# Fitting a minibinder to a bacterial response regulator domain

The binder covers a surface formed by a helix and a neighbouring loop on a bacterial response regulatory domain-containing protein. Acidic side chains cluster at one end of this patch, and much of the rest is hydrophobic.

The target sequence: MNKTTPERILYVEDDEDIREIAQLSLEMVGGFTVLLCDSGEQALEQIGAFQPDLILLDVMMPGMDGPSTLTALRQQPEWAQTPVAFMTAKIQPQEIAAYKAMGALDVIAKPFDPIQLPEQIKAIWQLSRQPSA

The starting minibinder, 83 residues long: MSEEERRRRERYRKIIEILAQIPPEHIIMFIIAVYKDPEYRELMRELAIYFAKRNEYIREQILKFLKEQGGEKEFIIVYEEAQ

Folding the sequences together gives this model.
Amino acid sequence: MNKTTPERILYVEDDEDIREIAQLSLEMVGGFTVLLCDSGEQALEQIGAFQPDLILLDVMMPGMDGPSTLTALRQQPEWAQTPVAFMTAKIQPQEIAAYKAMGALDVIAKPFDPIQLPEQIKAIWQLSRQPSA
Amino acid sequence: MSEEERRRRERYRKIIEILAQIPPEHIIMFIIAVYKDPEYRELMRELAIYFAKRNEYIREQILKFLKEQGGEKEFIIVYEEAQ
Repeated sequence: MNKTTPERILYVEDDEDIREIAQLSLEMVGGFTVLLCDSGEQALEQIGAFQPDLILLDVMMPGMDGPSTLTALRQQPEWAQTPVAFMTAKIQPQEIAAYKAMGALDVIAKPFDPIQLPEQIKAIWQLSRQPSA
Repeated sequence: MSEEERRRRERYRKIIEILAQIPPEHIIMFIIAVYKDPEYRELMRELAIYFAKRNEYIREQILKFLKEQGGEKEFIIVYEEAQ
């Protein structure tokens, strides 16, 4: 009866091949409804119509990068509390801490496992449902 | 080779690079889950052949799945032709 997983996932990723694998992972394995955006700008344009429960942002993108996209999204009150995770190849502890200080709930390593990615998203969702420490 | 063939080969290479880094059980699960979508069936068949040549466990599990779906003969024919 109560929602235990997110339903609508927005993923911003500029690489066409990675977007295709992510779509297959999230839709076919995870059962989510997914919107793939090729840029932060596209995400800003489409987020209102899509209404995501959770947002994944690739960190390194040409032009508007993941952190800049998060900043822009958080300027809109509707999205100020929406769970966000960054996707990055840089997973050293100080880098993870910096991303979390920016307001991301978690960081997911790239390359991702298409079977594990839906489970990682469910874990981030559970994190977002917990009362603060 | 044509530009279209070059792009298709590059796409497969990138997908294979991602899948080669995950456990064999997860490769099988991914192929099976996506194979159900007719749009991706050719891609999944090609991935299944690639990994079945490299891993006997993957081969056995994929053939079992295809037999259950009525597609075992097609997989075997293509796999043997790629030898």

The binder's first helix runs from the target's acidic D15, D17 and E20 towards I21 and P114, while its second meets target L24, M28 and the stretch from D113 to Q116. All structures and outcomes here come from computation, with no measured affinity behind them. Each design is compared with the working design, the best one so far.

## R to H at position 11, F to R at position 30

Binder R11 forms a salt bridge with target E20, and F30 rests against target L24, P114 and I115. What happens when both are replaced?

The pair is expected to hurt badly, and the binder can no longer be placed reliably. Putting arginine's charge among hydrophobic side chains is a likely cause, though the mutation at 11 may contribute.

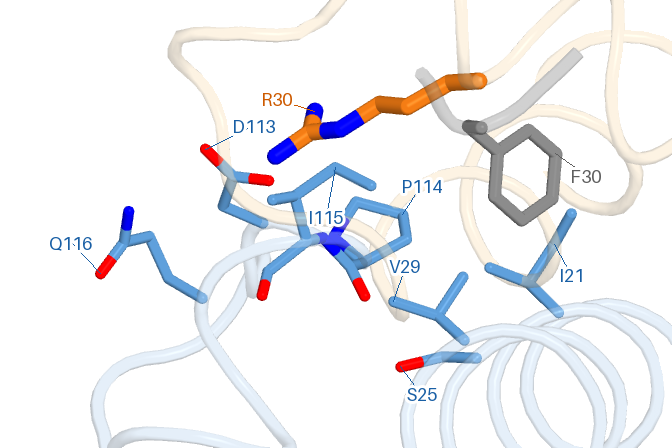
F to R at position 30, overlaid on the earlier pose near target V29, P114 and I115, with the old side chain gray, the new one orange and target residues blue. These views use one predicted model apiece and draw its polar contacts as dashes; a bond that most other predictions lack is treated as absent in the text.

## K to N at position 14, H to I at position 26, M to I at position 29

Binder K14 pairs with target D15 and D17. H26 hydrogen-bonds to target D113 and touches I115 and Q116, while M29 also meets I115. Can asparagine and two isoleucines stand in?

The predicted effect is strongly negative, with no dependable placement on the target. Asparagine lacks lysine's charge and isoleucine's side chain cannot hydrogen-bond, so lost polar pairings may be responsible.

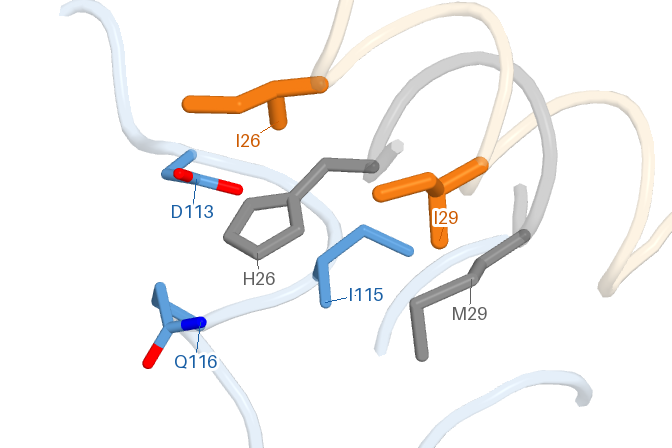
H to I at position 26 and M to I at position 29, with target D113, I115 and Q116.

## K to R at position 14, I to Y at position 18, E to A at position 74

Binder K14 bridges to target D15 and D17, binder I18 touches target I21 and P114, and E74 has no steady partner. How do larger side chains at 14 and 18 fare?

These mutations are expected to help, and all three enter the working design. R14 keeps the salt bridge to D17. Y18 reaches target I18, I21, P111 and F112 and hydrogen-bonds to the F112 backbone. Binder I15, Q21 and F30 also gain contacts. A ring offering both packing and a hydroxyl plausibly suits this site between helix and loop, although its contribution is not isolated.

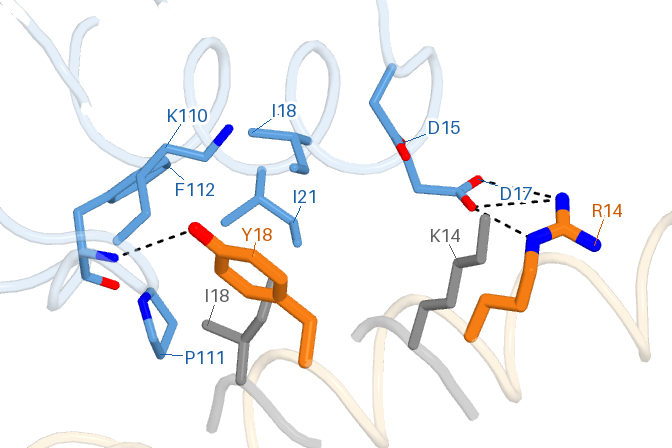
I to Y at position 18 and K to R at position 14, with target D17, I21, P111 and F112.

## R to F at position 11, R to H at position 14

Binder R11 and R14 form salt bridges with target E20 and D17, respectively. How much do these arginines matter?

The predicted effect is neutral. F11 lies against target D17, E20 and I21, and H14 hydrogen-bonds to D17. Some packing is lost nearby, but binder R7 now pairs with target E16 and D17, perhaps compensating. The working design stays.

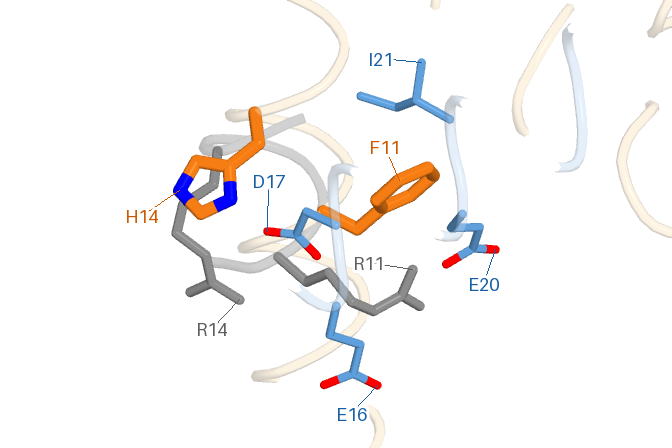
R to F at position 11 and R to H at position 14, with target D17, E20 and I21.

## I to K at position 32, K to M at position 36, K to R at position 64

Binder I32, K36 and K64 make no lasting contact with the target. Does changing them register?

The design is expected neither to help nor to hurt, and is set aside. The new side chains also stay clear of the target, which probably explains the result.

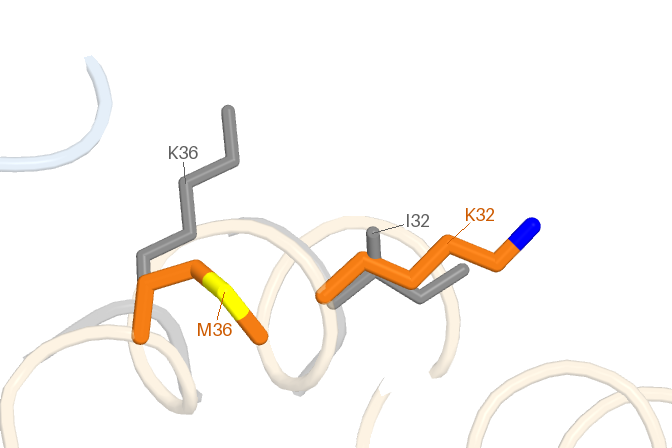
I to K at position 32 and K to M at position 36, with no target residue close enough to draw.

## R to L at position 11, E to P at position 72, K to E at position 73

Binder R11 pairs with target E20, while E72 and K73 sit outside the interface in the fifth helix. What comes of trading that salt bridge for a leucine?

The predicted effect is positive, and all three mutations are carried forward. L11 settles against target E16 and D17, presumably along their carbon portions. That packing may account for the gain, but so may the fifth-helix changes.

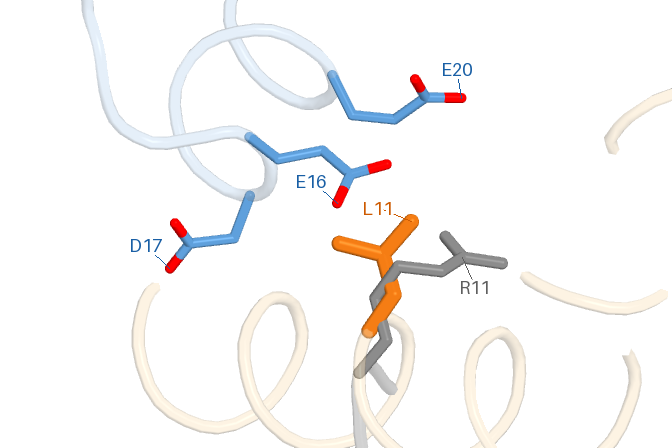
R to L at position 11, with target E16, D17 and E20.

## M to E at position 29, E to R at position 60

Binder M29 leans on target I115, and E60 has no steady partner. What does a charge do beside that isoleucine?

Little change is predicted, and neither mutation is kept. E29 still touches I115, possibly using its methylene groups while the carboxylate faces water.

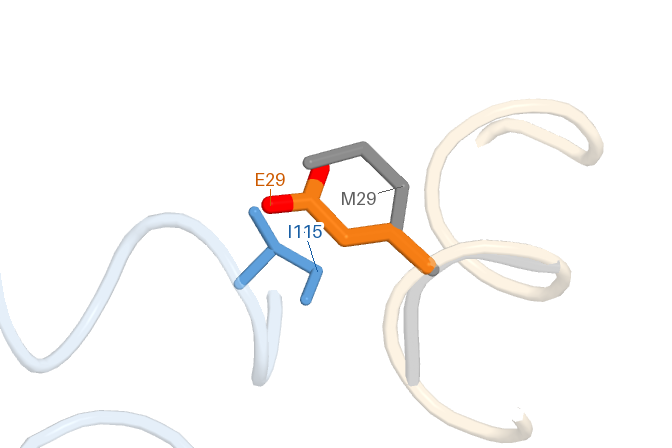
M to E at position 29, with target I115.

## L to I at position 19, Q to T at position 21, F to M at position 30

Binder L19 touches target I21 and P114, binder Q21 meets target P111, and F30 sits among target L24, V29, P114 and I115. Are chemically similar side chains interchangeable here?

Together they are expected to hurt severely. I19 only grazes its partners, T21 loses P111, and binder L11 and I15 lose contact with target D17. M30 keeps the ring's neighbours. The first helix may be less well seated, or methionine may fill the ring's space poorly.

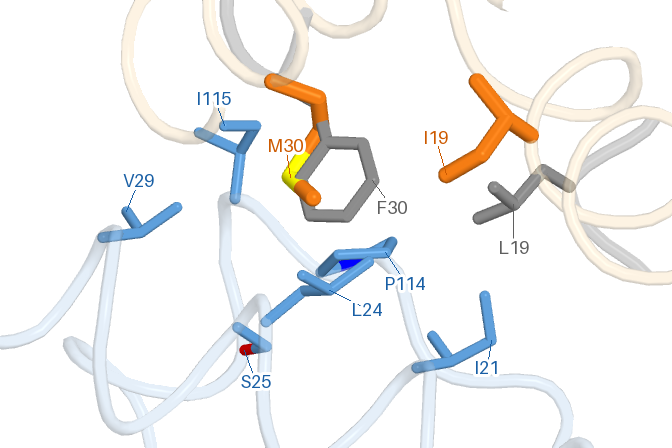
F to M at position 30 and L to I at position 19, with target I21, L24, V29, P114 and I115.

## F to Y at position 30, A to V at position 33

Binder F30 contacts target L24, V29, P114 and I115, while A33 just brushes target M28 and V29. How does this patch take extra bulk?

The predicted effect is large and negative. Y30 loses V29, while V33 now presses against M28 and V29. A buried hydroxyl or crowding by valine could be responsible, and this design cannot separate them.

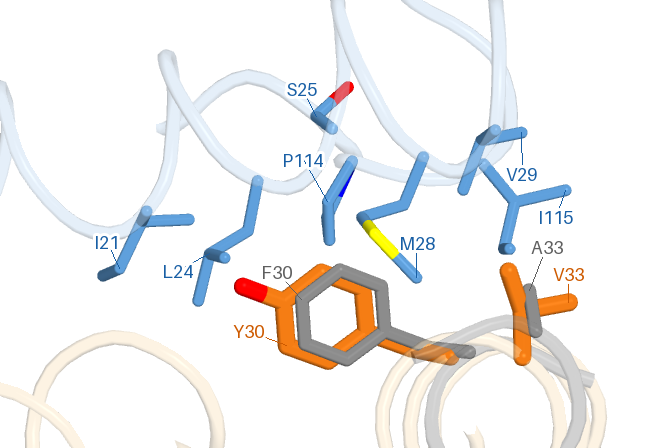
F to Y at position 30 and A to V at position 33, with target L24, M28, V29 and I115.

## K to R at position 67, E to R at position 68

Binder K67 and E68, in the fourth helix, have no stable target contact. What do two arginines do there?

They are expected to hurt. Neither engages the target, so the contacts offer no explanation.

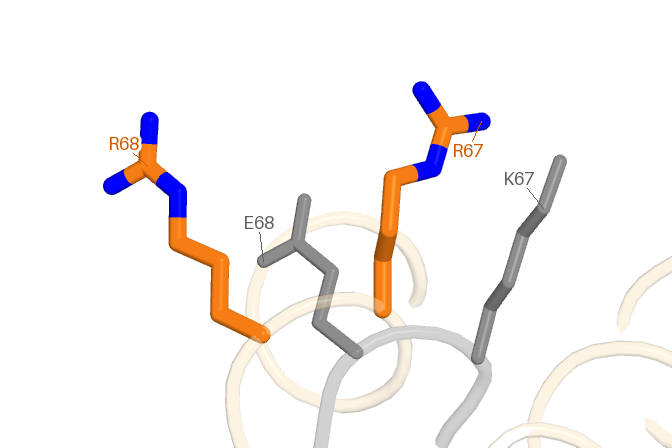
K to R at position 67 and E to R at position 68, with no target residue in range.

## I to K at position 32, K to M at position 36

Binder I32 remains off the interface, but K36 now skims target M28. How does this pair behave in the current working design, without arginine at 64?

This time the predicted effect is strongly negative. Neither new residue holds a target contact, and binder L19 loses target I21. Such small shifts hardly explain the drop, and the earlier neutral result suggests that the surrounding sequence matters.

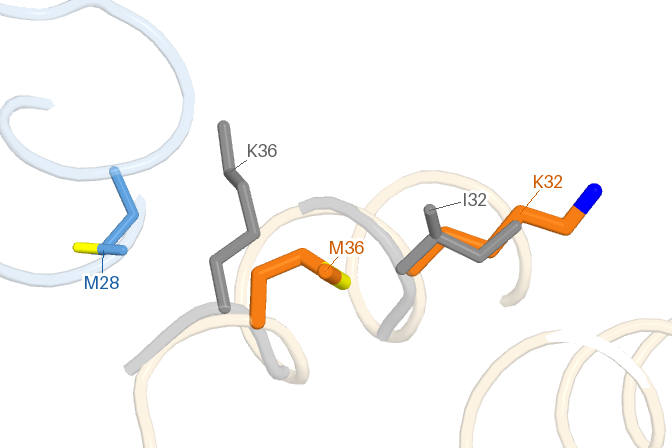
K to M at position 36 and I to K at position 32, with target M28.

## I to V at position 22, M to E at position 29

Binder I22, in the loop after the first helix, lies on target D113 and P114, and M29 meets target I115. Does a smaller loop residue, alongside the glutamate, make a difference?

No real change is expected, so the working design stands. V22 and E29 keep the same partners, suggesting that isoleucine's extra carbon is dispensable.

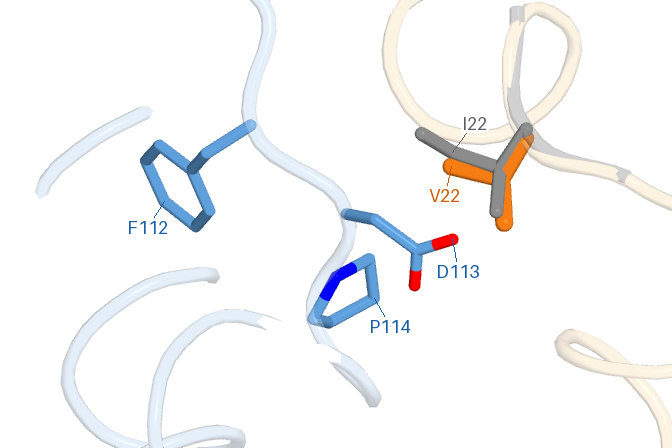
I to V at position 22, with target F112, D113 and P114.

## A to K at position 20, Y to A at position 40, K to R at position 67

Binder Y40, in the third helix, touches target L24, whereas A20 and K67 lack steady partners. What follows when the ring goes?

The predicted effect is about neutral, and the design is not adopted. A40 scarcely reaches L24, binder F30 exchanges target V29 for S25, and L19 loses target I21 and P114. The ring appears unnecessary, though opposing effects could be cancelling.

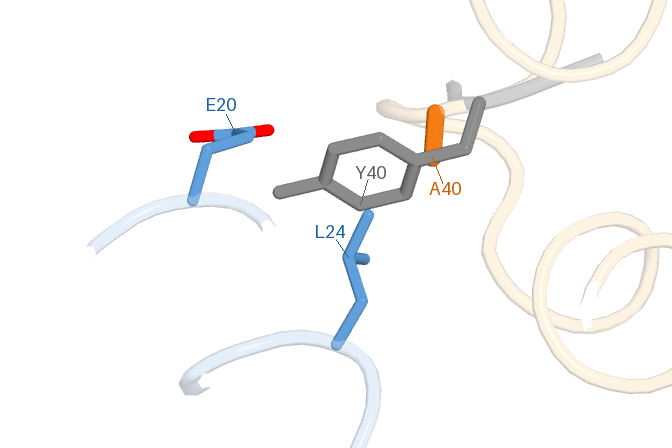
Y to A at position 40, with target E20 and L24.

## R to K at position 8, L to K at position 11, Y to R at position 40

Binder R8 has no regular partner, L11 rests on target E16 and D17, and Y40 meets target L24. How does this partly acidic surface receive more positive charge?

The combination is expected to hurt. K11 touches target E20 without a salt bridge, R40 stays on L24, and binder I15, Y18 and L19 each lose some packing. A looser first helix is a plausible reason.

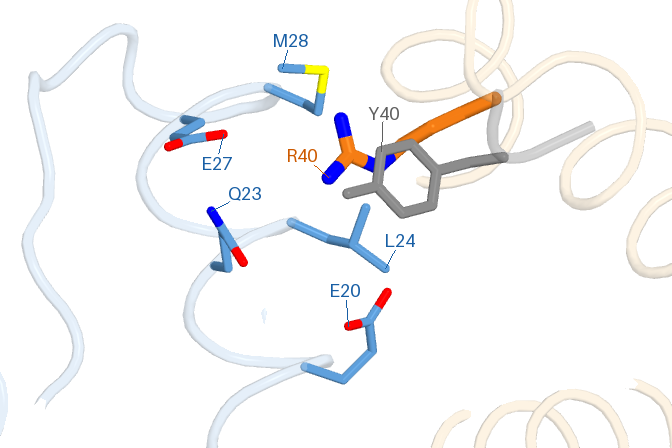
Y to R at position 40, with target E20, L24, E27 and M28.

## I to V at position 22, Y to A at position 40

Binder I22 contacts target D113 and P114, and Y40 contacts target L24. Each mutation has appeared in a neutral design, so what do they do together?

They are expected to help, and both join the working design. V22 and A40 retain those partners, binder F30 adds target S25, and binder Q21 leaves target P111. Smaller side chains may let the second helix settle better, though the contacts explain the gain only partly.

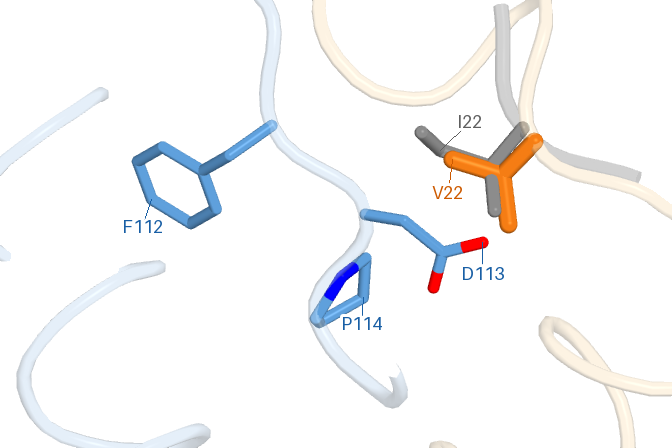
I to V at position 22, beside target F112, D113 and P114.

## R to E at position 9, Q to D at position 21, E to P at position 56

Binder R9, Q21 and E56 now all lack steady target contacts. Do two acids and a proline alter anything?

The predicted effect is neutral, and none is retained. Binder L19 loses target I21, but the new residues stay off the interface, probably why they are tolerated.

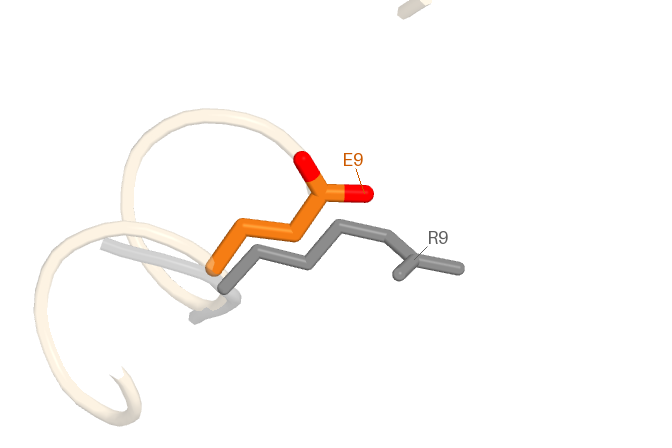
R to E at position 9, with no target residue near enough to show.

## K to R at position 53, I to L at position 76

Binder K53 and I76 lie outside the interface, in the third and fifth helices. What do conservative swaps bring here?

They are expected to make little difference, consistent with neither new residue engaging the target. The working design is unchanged.

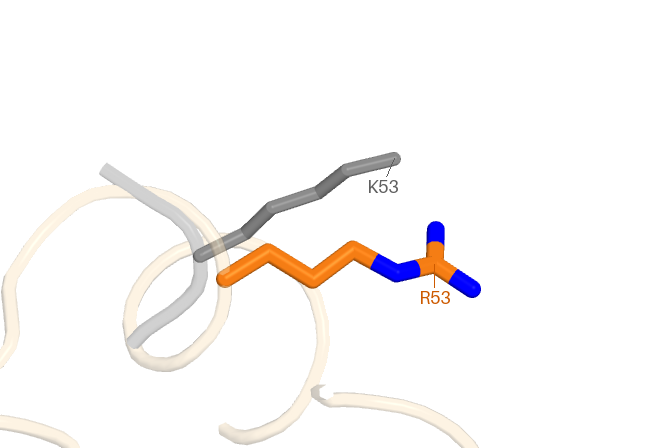
K to R at position 53, with no target residue in range.

## Q to D at position 21, M to E at position 29

Binder Q21 has no stable partner, and M29 touches target I115. What if both become acidic?

The prediction hardly moves, and the pair is left behind. D21 stays free and E29 keeps I115, although binder V34 loses target M28. Both charges can probably remain in water.

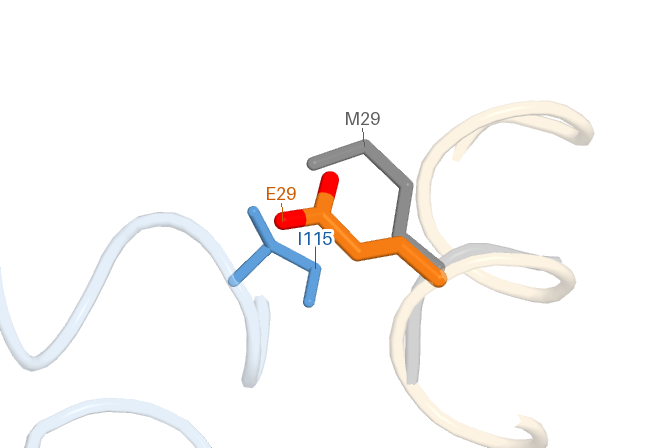
M to E at position 29, beside target I115.

## Y to M at position 18, A to Y at position 33

Binder Y18 contacts target I18, I21, P111 and F112 and hydrogen-bonds to the F112 backbone, while A33 lightly touches target M28 and V29. What happens when one site loses a tyrosine and the other gains one?

The exchange is expected to hurt greatly, leaving no trustworthy model of the complex. Methionine cannot supply the hydroxyl's hydrogen bond, and a ring at 33 may crowd the target. Either could be the cause.

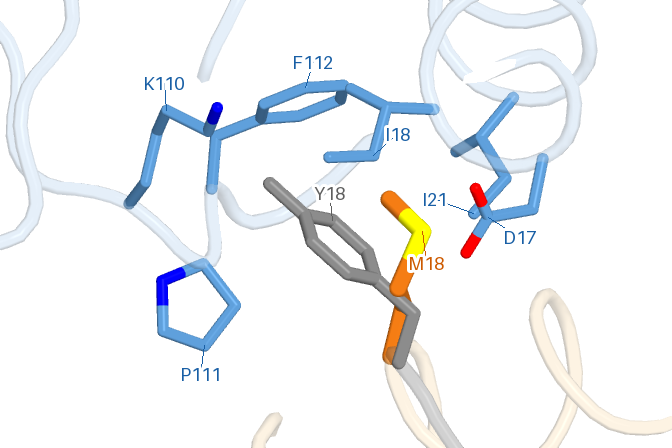
Y to M at position 18, overlaid on the earlier pose near target I18, I21, P111 and F112.

## What this target wants from a binder

The best design overall is the working design completed by I to V at position 22 and Y to A at position 40: MSEEERRRRELYRRIIEYLAQVPPEHIIMFIIAVYKDPEARELMRELAIYFAKRNEYIREQILKFLKEQGGPEAFIIVYEEAQ

It also carries L11, R14, Y18, P72, E73 and A74 from earlier mutations. Their combined predicted effect relative to the start is strongly positive, and the interface is modelled with confidence.

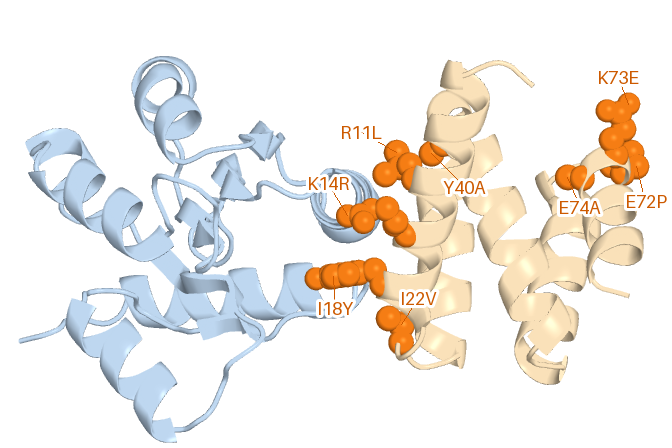
The whole final complex, with the target pale blue, the binder pale orange and side chains that differ from the start as orange spheres.

The predictions favor a hydrophobic centre with two aromatic binder residues. Tyrosine at 18 spans the target's helix and loop and hydrogen-bonds to the F112 backbone, while phenylalanine at 30 sits among target L24, S25, V29, P114 and I115. Aliphatic binder residues I15, L19, V22 and V34 surround them, and alanine at 40 is favored in combination with V22.

At the acidic edges, the favored binder has leucine at 11, a hydrogen-bond donor such as arginine at 14 beside target D17, and histidine at 26 facing target D113. Position 29 accepts methionine or glutamate.

The predictions argue against replacing binder Y18, H26 or F30, putting isoleucine at 19, or enlarging A33, though each warning rests on mutations made in groups. They give no reason to add positive charge simply because the target carries acids, and they call for checking even mutations outside the interface in the sequence that will carry them.